# A nanobody against a histidine phosphatase family protein

Target, a histidine phosphatase family protein: MTRIVHLIRHGQSTFNLHYETTGEDPGHIDARLTELGLSQVEEARRRMAEEPVDLVIASPLTRALQTAHGVFGDRDVPVLVTCKHRERLESSCDVGRSPALLGADFPHWSFDHLADPWWHAGELDTRGLPYEPEDVFQERVRHFAEWVDARPETAIAVVGHGTFFRHLTGRWMNNCEVVSVRGPLVGAAETVV

Starting nanobody, numbered sequentially rather than by an antibody scheme: QVQLVESGGGLVQAGGSLRLSCAASGSLSSISDGGWYRQAPGKQRELVATIYFDDFTLYADSVKGRFTISRDNAKNTVYLQMNSLKPEDTAVYYCRHIDFSGAGFYDYWGQGTQVTVSS

In silico complex, binder last:
């Protein structure tokens, strides 16, 4: 059977809302979903309700966890939290929170396997952010695609981020948009670019 | 700062067994993906087995049923049990660890250990 991977970008975050109107980084560390973001998640939940899903893979950034919980929280499907597909660290919202803080907010999932910190750390840019270099990010995207392609599950949902999914598929996704990929993730961006 | 030290290679007759070990000389920041690759003379390095952070394993078709990858997370050590060895398994075997959390993406490789399977 050909595998299907449903890529789901998180709902609108407070960072998304402010950035869209101002063009400026509002300093929202690990930004949460807006009221609109929660409504988008509920719509995605209804859209996904009848889709078979054998595994959910969620980024540990809060906006992705809120989205994964809202879409799949009522379903009897395992959720695997991993930092492999966290957003490229480019802005304040891409800085995460410790596993202990995540566990307090999401007690139904385990974060014991995450480092503290689990997000990119490196040279700070002029804004004071540990900006993730392009080559480091592209290698991380490739390793994520290889890992997913190797898995035995036939229907996987991946809850993640716009820049990450654009580098994976070549396509920019709207908040809570679902893009379904049949066949391998490795090389998907080359075929559509 | 992390260095990988392979052990357990050597010479063995066809049909025999070897167990490779790969210990990290240092601390990894979290549970990592582990793997074994091999390179025969004049060939490209190829995947032998991977064990991912969630204990999912993947094997090359040529070794399925004969090789078993495992790990001990407390020791940051990955093992490759190699049974029913064939002359075609002769290669330098390299341990790999991918630390995909913490301060960045780090792809660590060992120096390699020779496995020679004689007829």

All structures and binding outcomes here were predicted in silico, and none was measured.

## CDR3 and CDR2 against the target's helices

Trial 1 introduced Ala103Ser/Phe105Val into CDR3, and the predicted effect on binding was favorable. The binder's Ala103 had only grazed target His120 and Ala121, while Phe105 had rested against the helical residues Glu139, Arg140 and His143. Neither replacement kept a consistent contact. Instead, the binder's Phe100 left target Cys83 and reached Arg140 and His143, its Tyr106 met Val136, and its Ser101 lost Trp118. Removing one bulky ring may have let another settle onto the helix, although neither substitution was tested alone. The pair was carried forward, and this variant became the reference, the design against which further changes were judged.

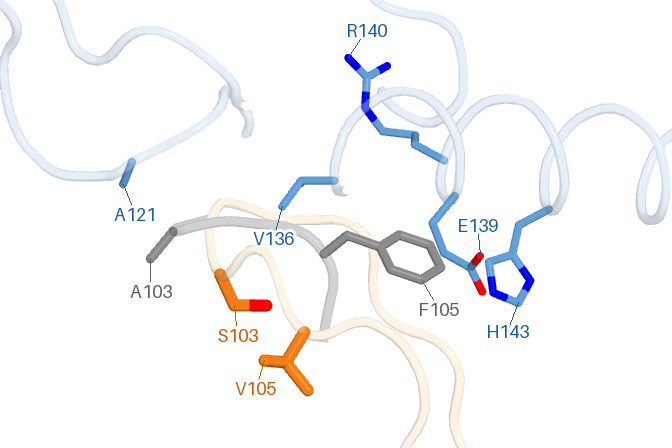
Ala103Ser/Phe105Val is shown near target Ala121, Glu139, Arg140 and His143, with old side chains in gray, new ones in orange and target residues in blue. These views use one predicted model apiece and draw its polar contacts as dashes; a bond that most other predictions lack is treated as absent in the text.

In trial 2, the Tyr52Met variant's predicted affinity for the target decreased. The binder's Tyr52, in CDR2, had lain against target Trp147, and methionine did the same. In CDR3, Val105 picked up target Arg140 and His143, while Tyr106 lost Val136. These contacts did not clearly explain the decline, though a flexible methionine offers neither tyrosine's flat ring nor its hydroxyl. Tyrosine was retained.

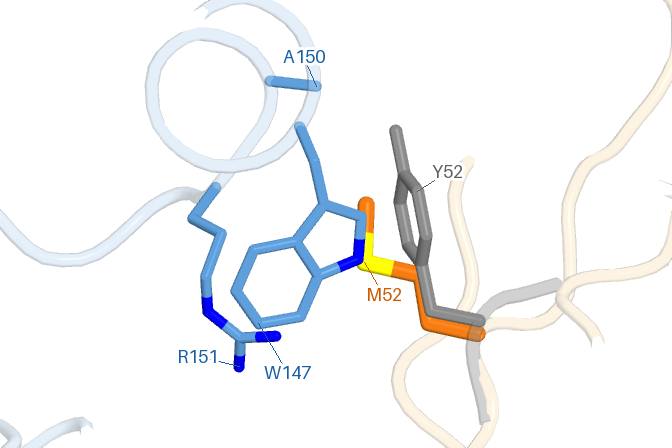
Tyr52Met is shown beside target Trp147, Ala150 and Arg151.

Following Tyr106Ser in trial 3, predicted binding was essentially unaltered. The CDR3 tyrosine had covered target Val136 and Arg140, and the short serine made no lasting contact. Meanwhile, the binder's Val105 reached Arg140 and His143, and its Ser101 regained Trp118. These neighbors may have compensated for the missing ring, a reminder that a residue in contact is not always a residue that is needed. The reference kept Tyr106.

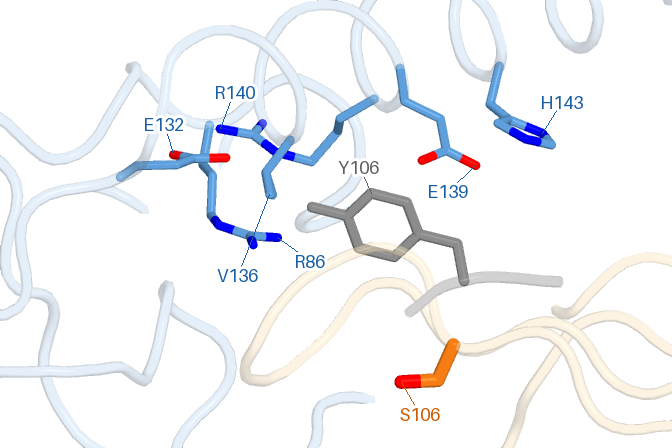
Tyr106Ser is shown with target Val136, Glu139, Arg140 and His143.

## The target's strand and neighboring loops

In trial 4, the Phe53Ser variant was predicted to engage the target less strongly than the reference did. The binder's Phe53, in CDR2, had nestled among target Leu80 and Thr82 on a strand, Lys84 and His113 in loops, and Trp147 on a helix. Serine merely brushed Lys84. A small polar side chain probably left uncovered the surfaces that the large nonpolar ring had buried, and the substitution was dropped.

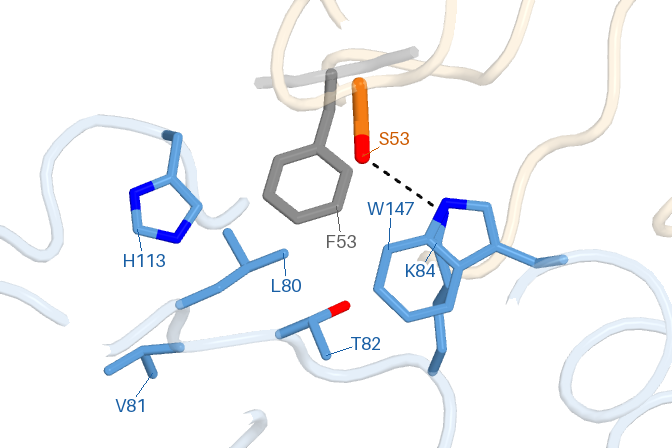
Phe53Ser is shown among target Leu80, Thr82, Lys84, His113 and Trp147.

When Gly104Asp was introduced into the reference in trial 5, predicted binding improved. The CDR3 glycine had made only glancing contact with target Val136. Aspartate formed a hydrogen bond to His120 in a target loop, and the binder's Tyr106 gained contact with Glu139. The new polar link may have helped, as may the narrower range of backbone conformations that comes with replacing glycine. This variant became the reference.

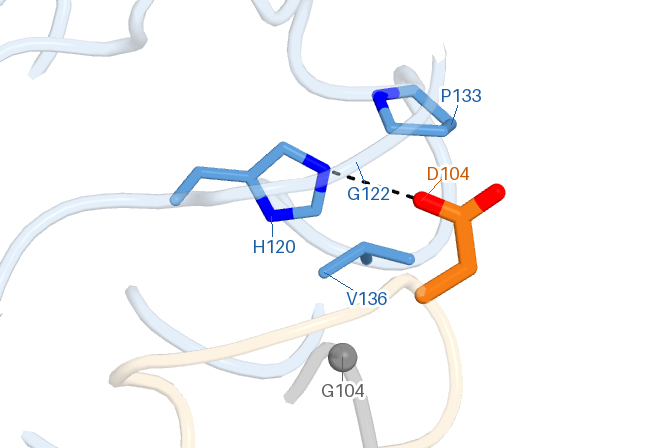
Gly104Asp is shown near target His120, Gly122 and Val136.

## CDR2 and CDR1 around Lys84 and Trp147

Trial 6 made two CDR2 substitutions, Phe53Arg/Phe56Tyr, and the predicted effect was strongly unfavorable. In the reference, the binder's Phe53 occupied the site between target Leu80, Lys84 and Trp147, while Phe56 lay over Ala150, Arg151 and Pro152. The variant could not be placed reliably on the target, so its contacts were unknown. A positive charge beside Lys84 was a plausible liability, but this trial could not separate it from the added hydroxyl at position 56. Both substitutions were discarded.

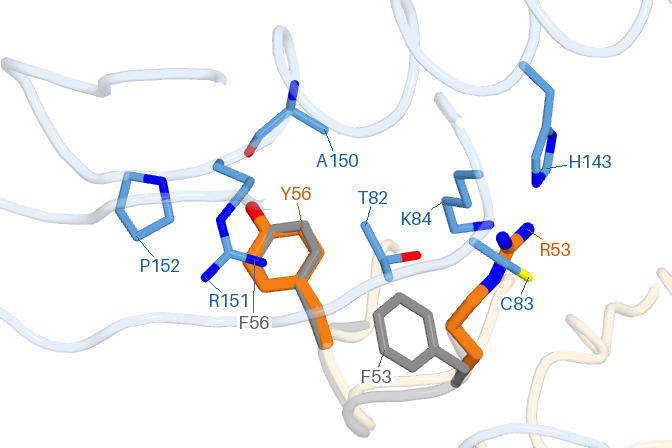
Phe53Arg/Phe56Tyr is laid onto the earlier design's pose, near target Thr82, Lys84, Ala150 and Arg151.

In trial 7, the Tyr52Phe variant's predicted affinity fell sharply. The binder's Tyr52 had leaned on target Trp147, and with phenylalanine there was no trustworthy model of the complex. Only a hydroxyl had been removed. Since methionine also lacked that group, both results were consistent with a role for it. However, no hydrogen bond from Tyr52 to the target had been seen, and the contacts did not explain why phenylalanine cost more than methionine. Tyrosine stayed.

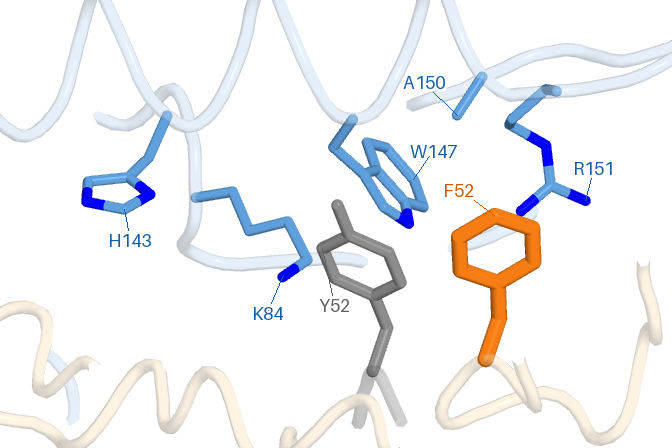
Tyr52Phe is shown with target Lys84, His143 and Trp147.

Following Leu58Asn in trial 8, predicted binding was greatly reduced. The CDR2 leucine had sat against target Ala150, which asparagine scarcely reached. The two side chains are similar in size, but a polar amide is a poor partner for alanine's methyl group. Losing this hydrophobic contact may have contributed, although so small a contact hardly accounted for so large a drop. Leucine was retained.

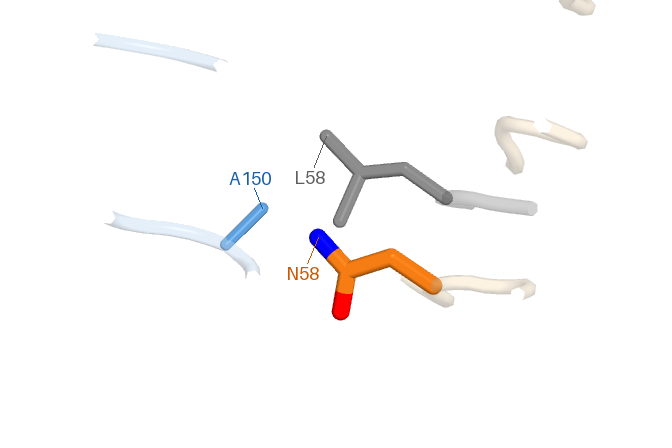
Leu58Asn is shown next to target Ala150.

In trial 9, the Asp33Glu variant was predicted to engage the target far less strongly than the reference did. The binder's Asp33, in CDR1, had formed a salt bridge with target Lys84 while lying against His143 and hydrogen bonding to it. With glutamate, the binding arrangement became uncertain. The charge was unchanged, so the extra methylene probably put the carboxylate out of position for its partners. The reference kept aspartate.

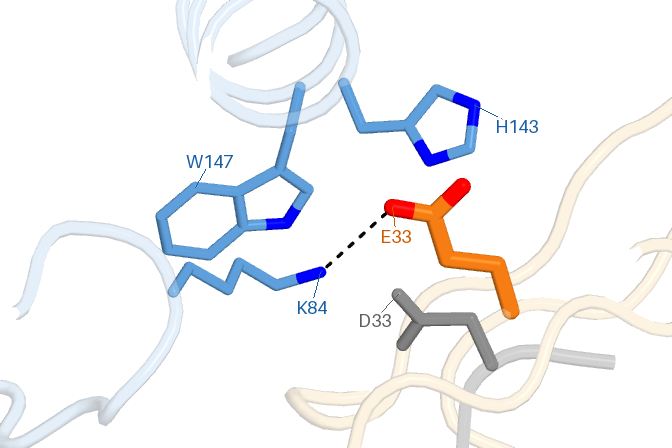
Asp33Glu is shown near target Lys84, His143 and Trp147.

## CDR3 along the loop from Trp118 to Glu123

When Phe100Gln/Ser101Trp was introduced into the reference in trial 10, predicted binding declined steeply. The binder's Phe100 had spread across target Glu139, Arg140 and His143 and made a backbone hydrogen bond to Arg86, while Ser101 had touched Trp118. No dependable placement emerged for the variant. Glutamine may have given up too much nonpolar surface, or tryptophan may have crowded a space suited to serine. The two effects could not be told apart, and neither substitution was kept.

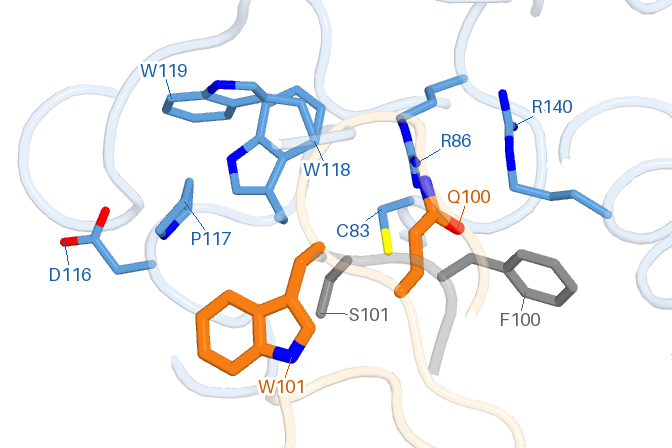
Phe100Gln/Ser101Trp is laid onto the earlier design's pose, near target Arg86, Trp118 and Arg140.

Trial 11 introduced Asp104Glu, with no appreciable effect on predicted binding. The binder's aspartate had hydrogen bonded to target His120. Glutamate instead lay against Gly122 and hydrogen bonded to the backbone of Glu123, while its own backbone paired with that of Ala121. The lengthening that had been so costly at position 33 was tolerated here, perhaps because this target loop offered alternative partners. Asp104 remained in the reference.

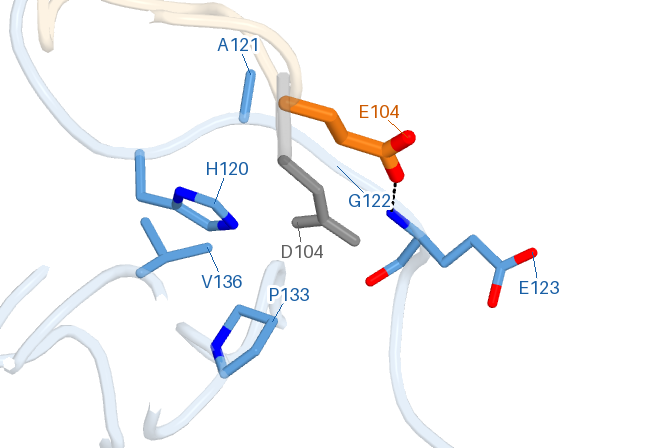
Asp104Glu is shown along target His120, Ala121, Gly122 and Glu123.

## CDR2 and CDR1 beside Arg151 and His113

In trial 12, the Phe56Thr variant's predicted affinity increased. The CDR2 phenylalanine had covered target Ala150, Arg151 and Pro152, and threonine kept Ala150 and Arg151 but gave up Pro152. Nearby, the binder's Asp54 moved off target Leu80 and settled against Trp147, forming a hydrogen bond with it. The smaller side chain may have allowed CDR2 to seat better on the helix, with the benefit arising partly through a neighbor. This variant became the reference.

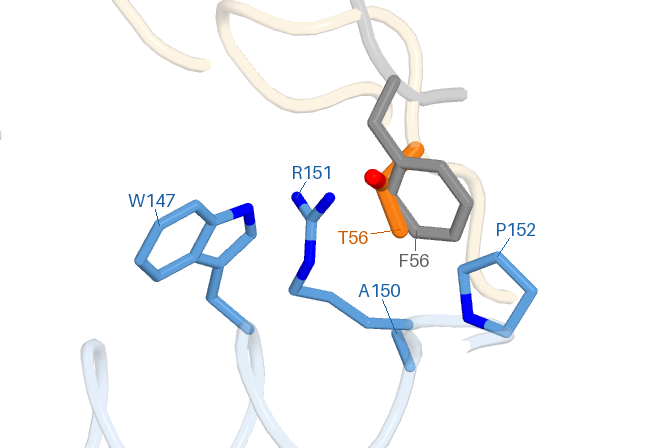
Phe56Thr is shown with target Trp147, Ala150, Arg151 and Pro152.

Following Ile31Phe in trial 13, predicted binding was enhanced. The CDR1 isoleucine had touched only target His113, whereas phenylalanine extended along Asp112, His113, Leu114 and Ala115. Its broad ring presumably buried more of this loop than the compact, branched isoleucine could. The substitution was carried into the reference.

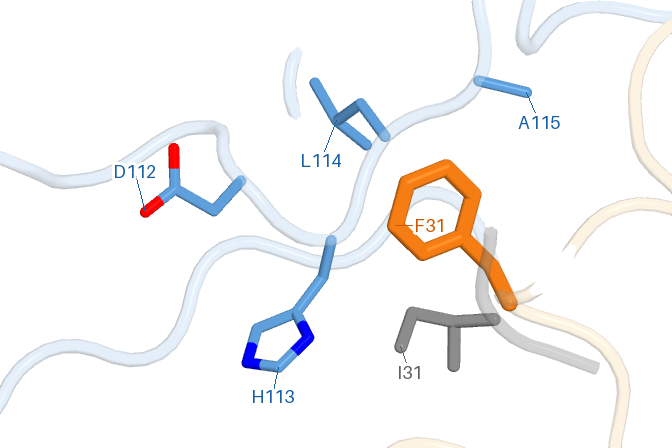
Ile31Phe is shown against target Asp112, His113, Leu114 and Ala115.

In trial 14, the Phe53Arg variant was predicted to engage the target less strongly than the reference did. The binder's phenylalanine had contacted target Leu80, Lys84, His113 and Trp147, but arginine found no stable partner, and the binder's Phe31 also lost Asp112. A long, charged side chain appeared ill suited to a largely nonpolar site bordered by lysine. Arginine was thus unfavorable without Phe56Tyr, although the changed reference prevented a direct comparison with trial 6. It was not kept.

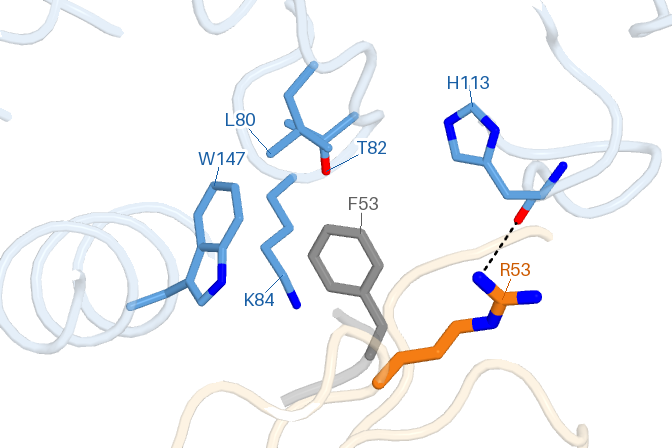
Phe53Arg is shown among target Leu80, Lys84, His113 and Trp147.

When Phe53Ser was introduced into the updated reference in trial 15, predicted binding declined. As in trial 4, the ring's contacts gave way to a faint touch on target Lys84, and this time the binder's Phe31 slipped off Asp112 as well. With both a small polar residue and a long charged one faring worse, the likely common cause was the missing hydrophobic ring. Phe53 was retained.

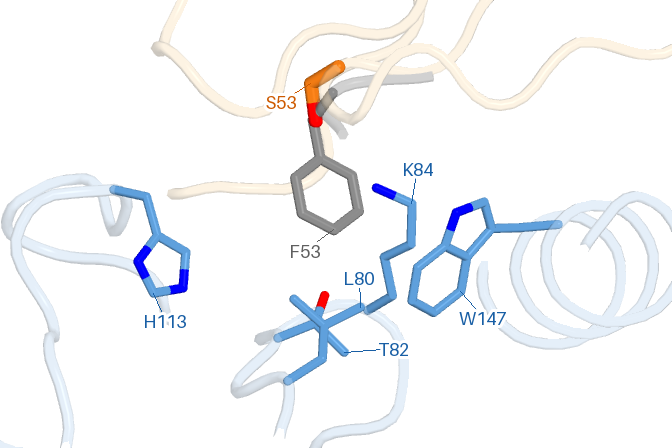
Phe53Ser is shown with target Leu80, Thr82, Lys84, His113 and Trp147.

Trial 16 introduced Ser29Arg into CDR1, with little or no effect on predicted binding. Serine had just skimmed target Ala115, while arginine hydrogen bonded to the backbone of Asp112 and His113. The binder's Phe31, however, lost contact with those same residues. The new bonds seemed to replace existing packing rather than add to it, and the reference kept Ser29.

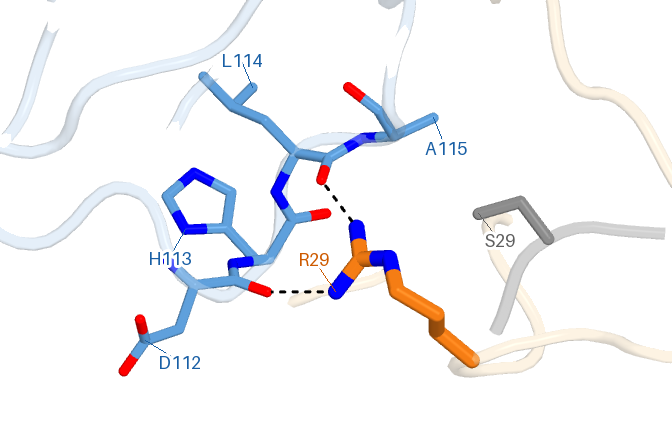
Ser29Arg is shown near target Asp112, His113 and Ala115, with the old binder laid onto the new pose.

## The whole interface

The best design was the reference established in trial 13, carrying Ile31Phe/Phe56Thr/Ala103Ser/Gly104Asp/Phe105Val. It was predicted to bind far better than the starting nanobody, and its interface was modelled with confidence.

Final sequence: QVQLVESGGGLVQAGGSLRLSCAASGSLSSFSDGGWYRQAPGKQRELVATIYFDDTTLYADSVKGRFTISRDNAKNTVYLQMNSLKPEDTAVYYCRHIDFSGSDVYDYWGQGTQVTVSS

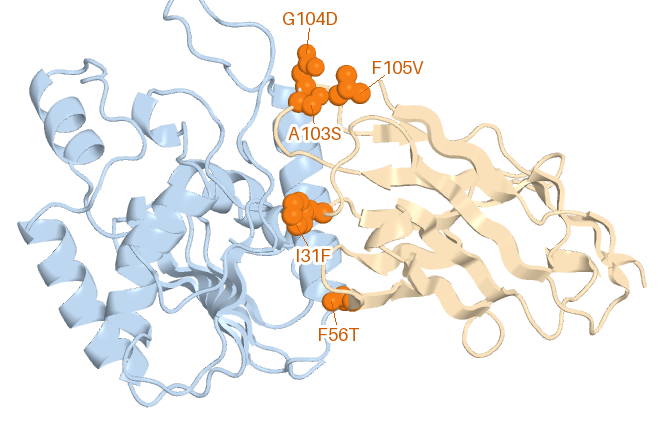
The whole final complex is shown with the target in pale blue, the binder in pale orange and the side chains that differ from the start as orange spheres.

In CDR1, the predictions favored a short acidic side chain at binder position 33, linking target Lys84 and His143, and an aromatic ring at 31 along the loop around His113. In CDR2, they favored tyrosine at 52 against target Trp147, phenylalanine at 53 between Leu80 and Trp147, and hydrophobic leucine at 58 over Ala150. A compact threonine suited position 56, where in the final model it hydrogen bonded to target Arg151, the salt-bridge partner of the binder's Asp54.

In CDR3, the predictions favored keeping Phe100 on the target helix from Val136 to His143, with small Ser101 beside Trp118, and they preferred Ser103 with Val105 to the original pair. Both of these preferences rested on double substitutions. Either acidic residue served at position 104, near target His120 to Glu123, while positions 29 and 106 tolerated the changes tried.

The changes to avoid, according to the predictions, were lengthening the binder's Asp33, replacing Tyr52 even with phenylalanine, putting serine or arginine in place of Phe53, exchanging Leu58 for a polar amide, and combining glutamine at 100 with tryptophan at 101.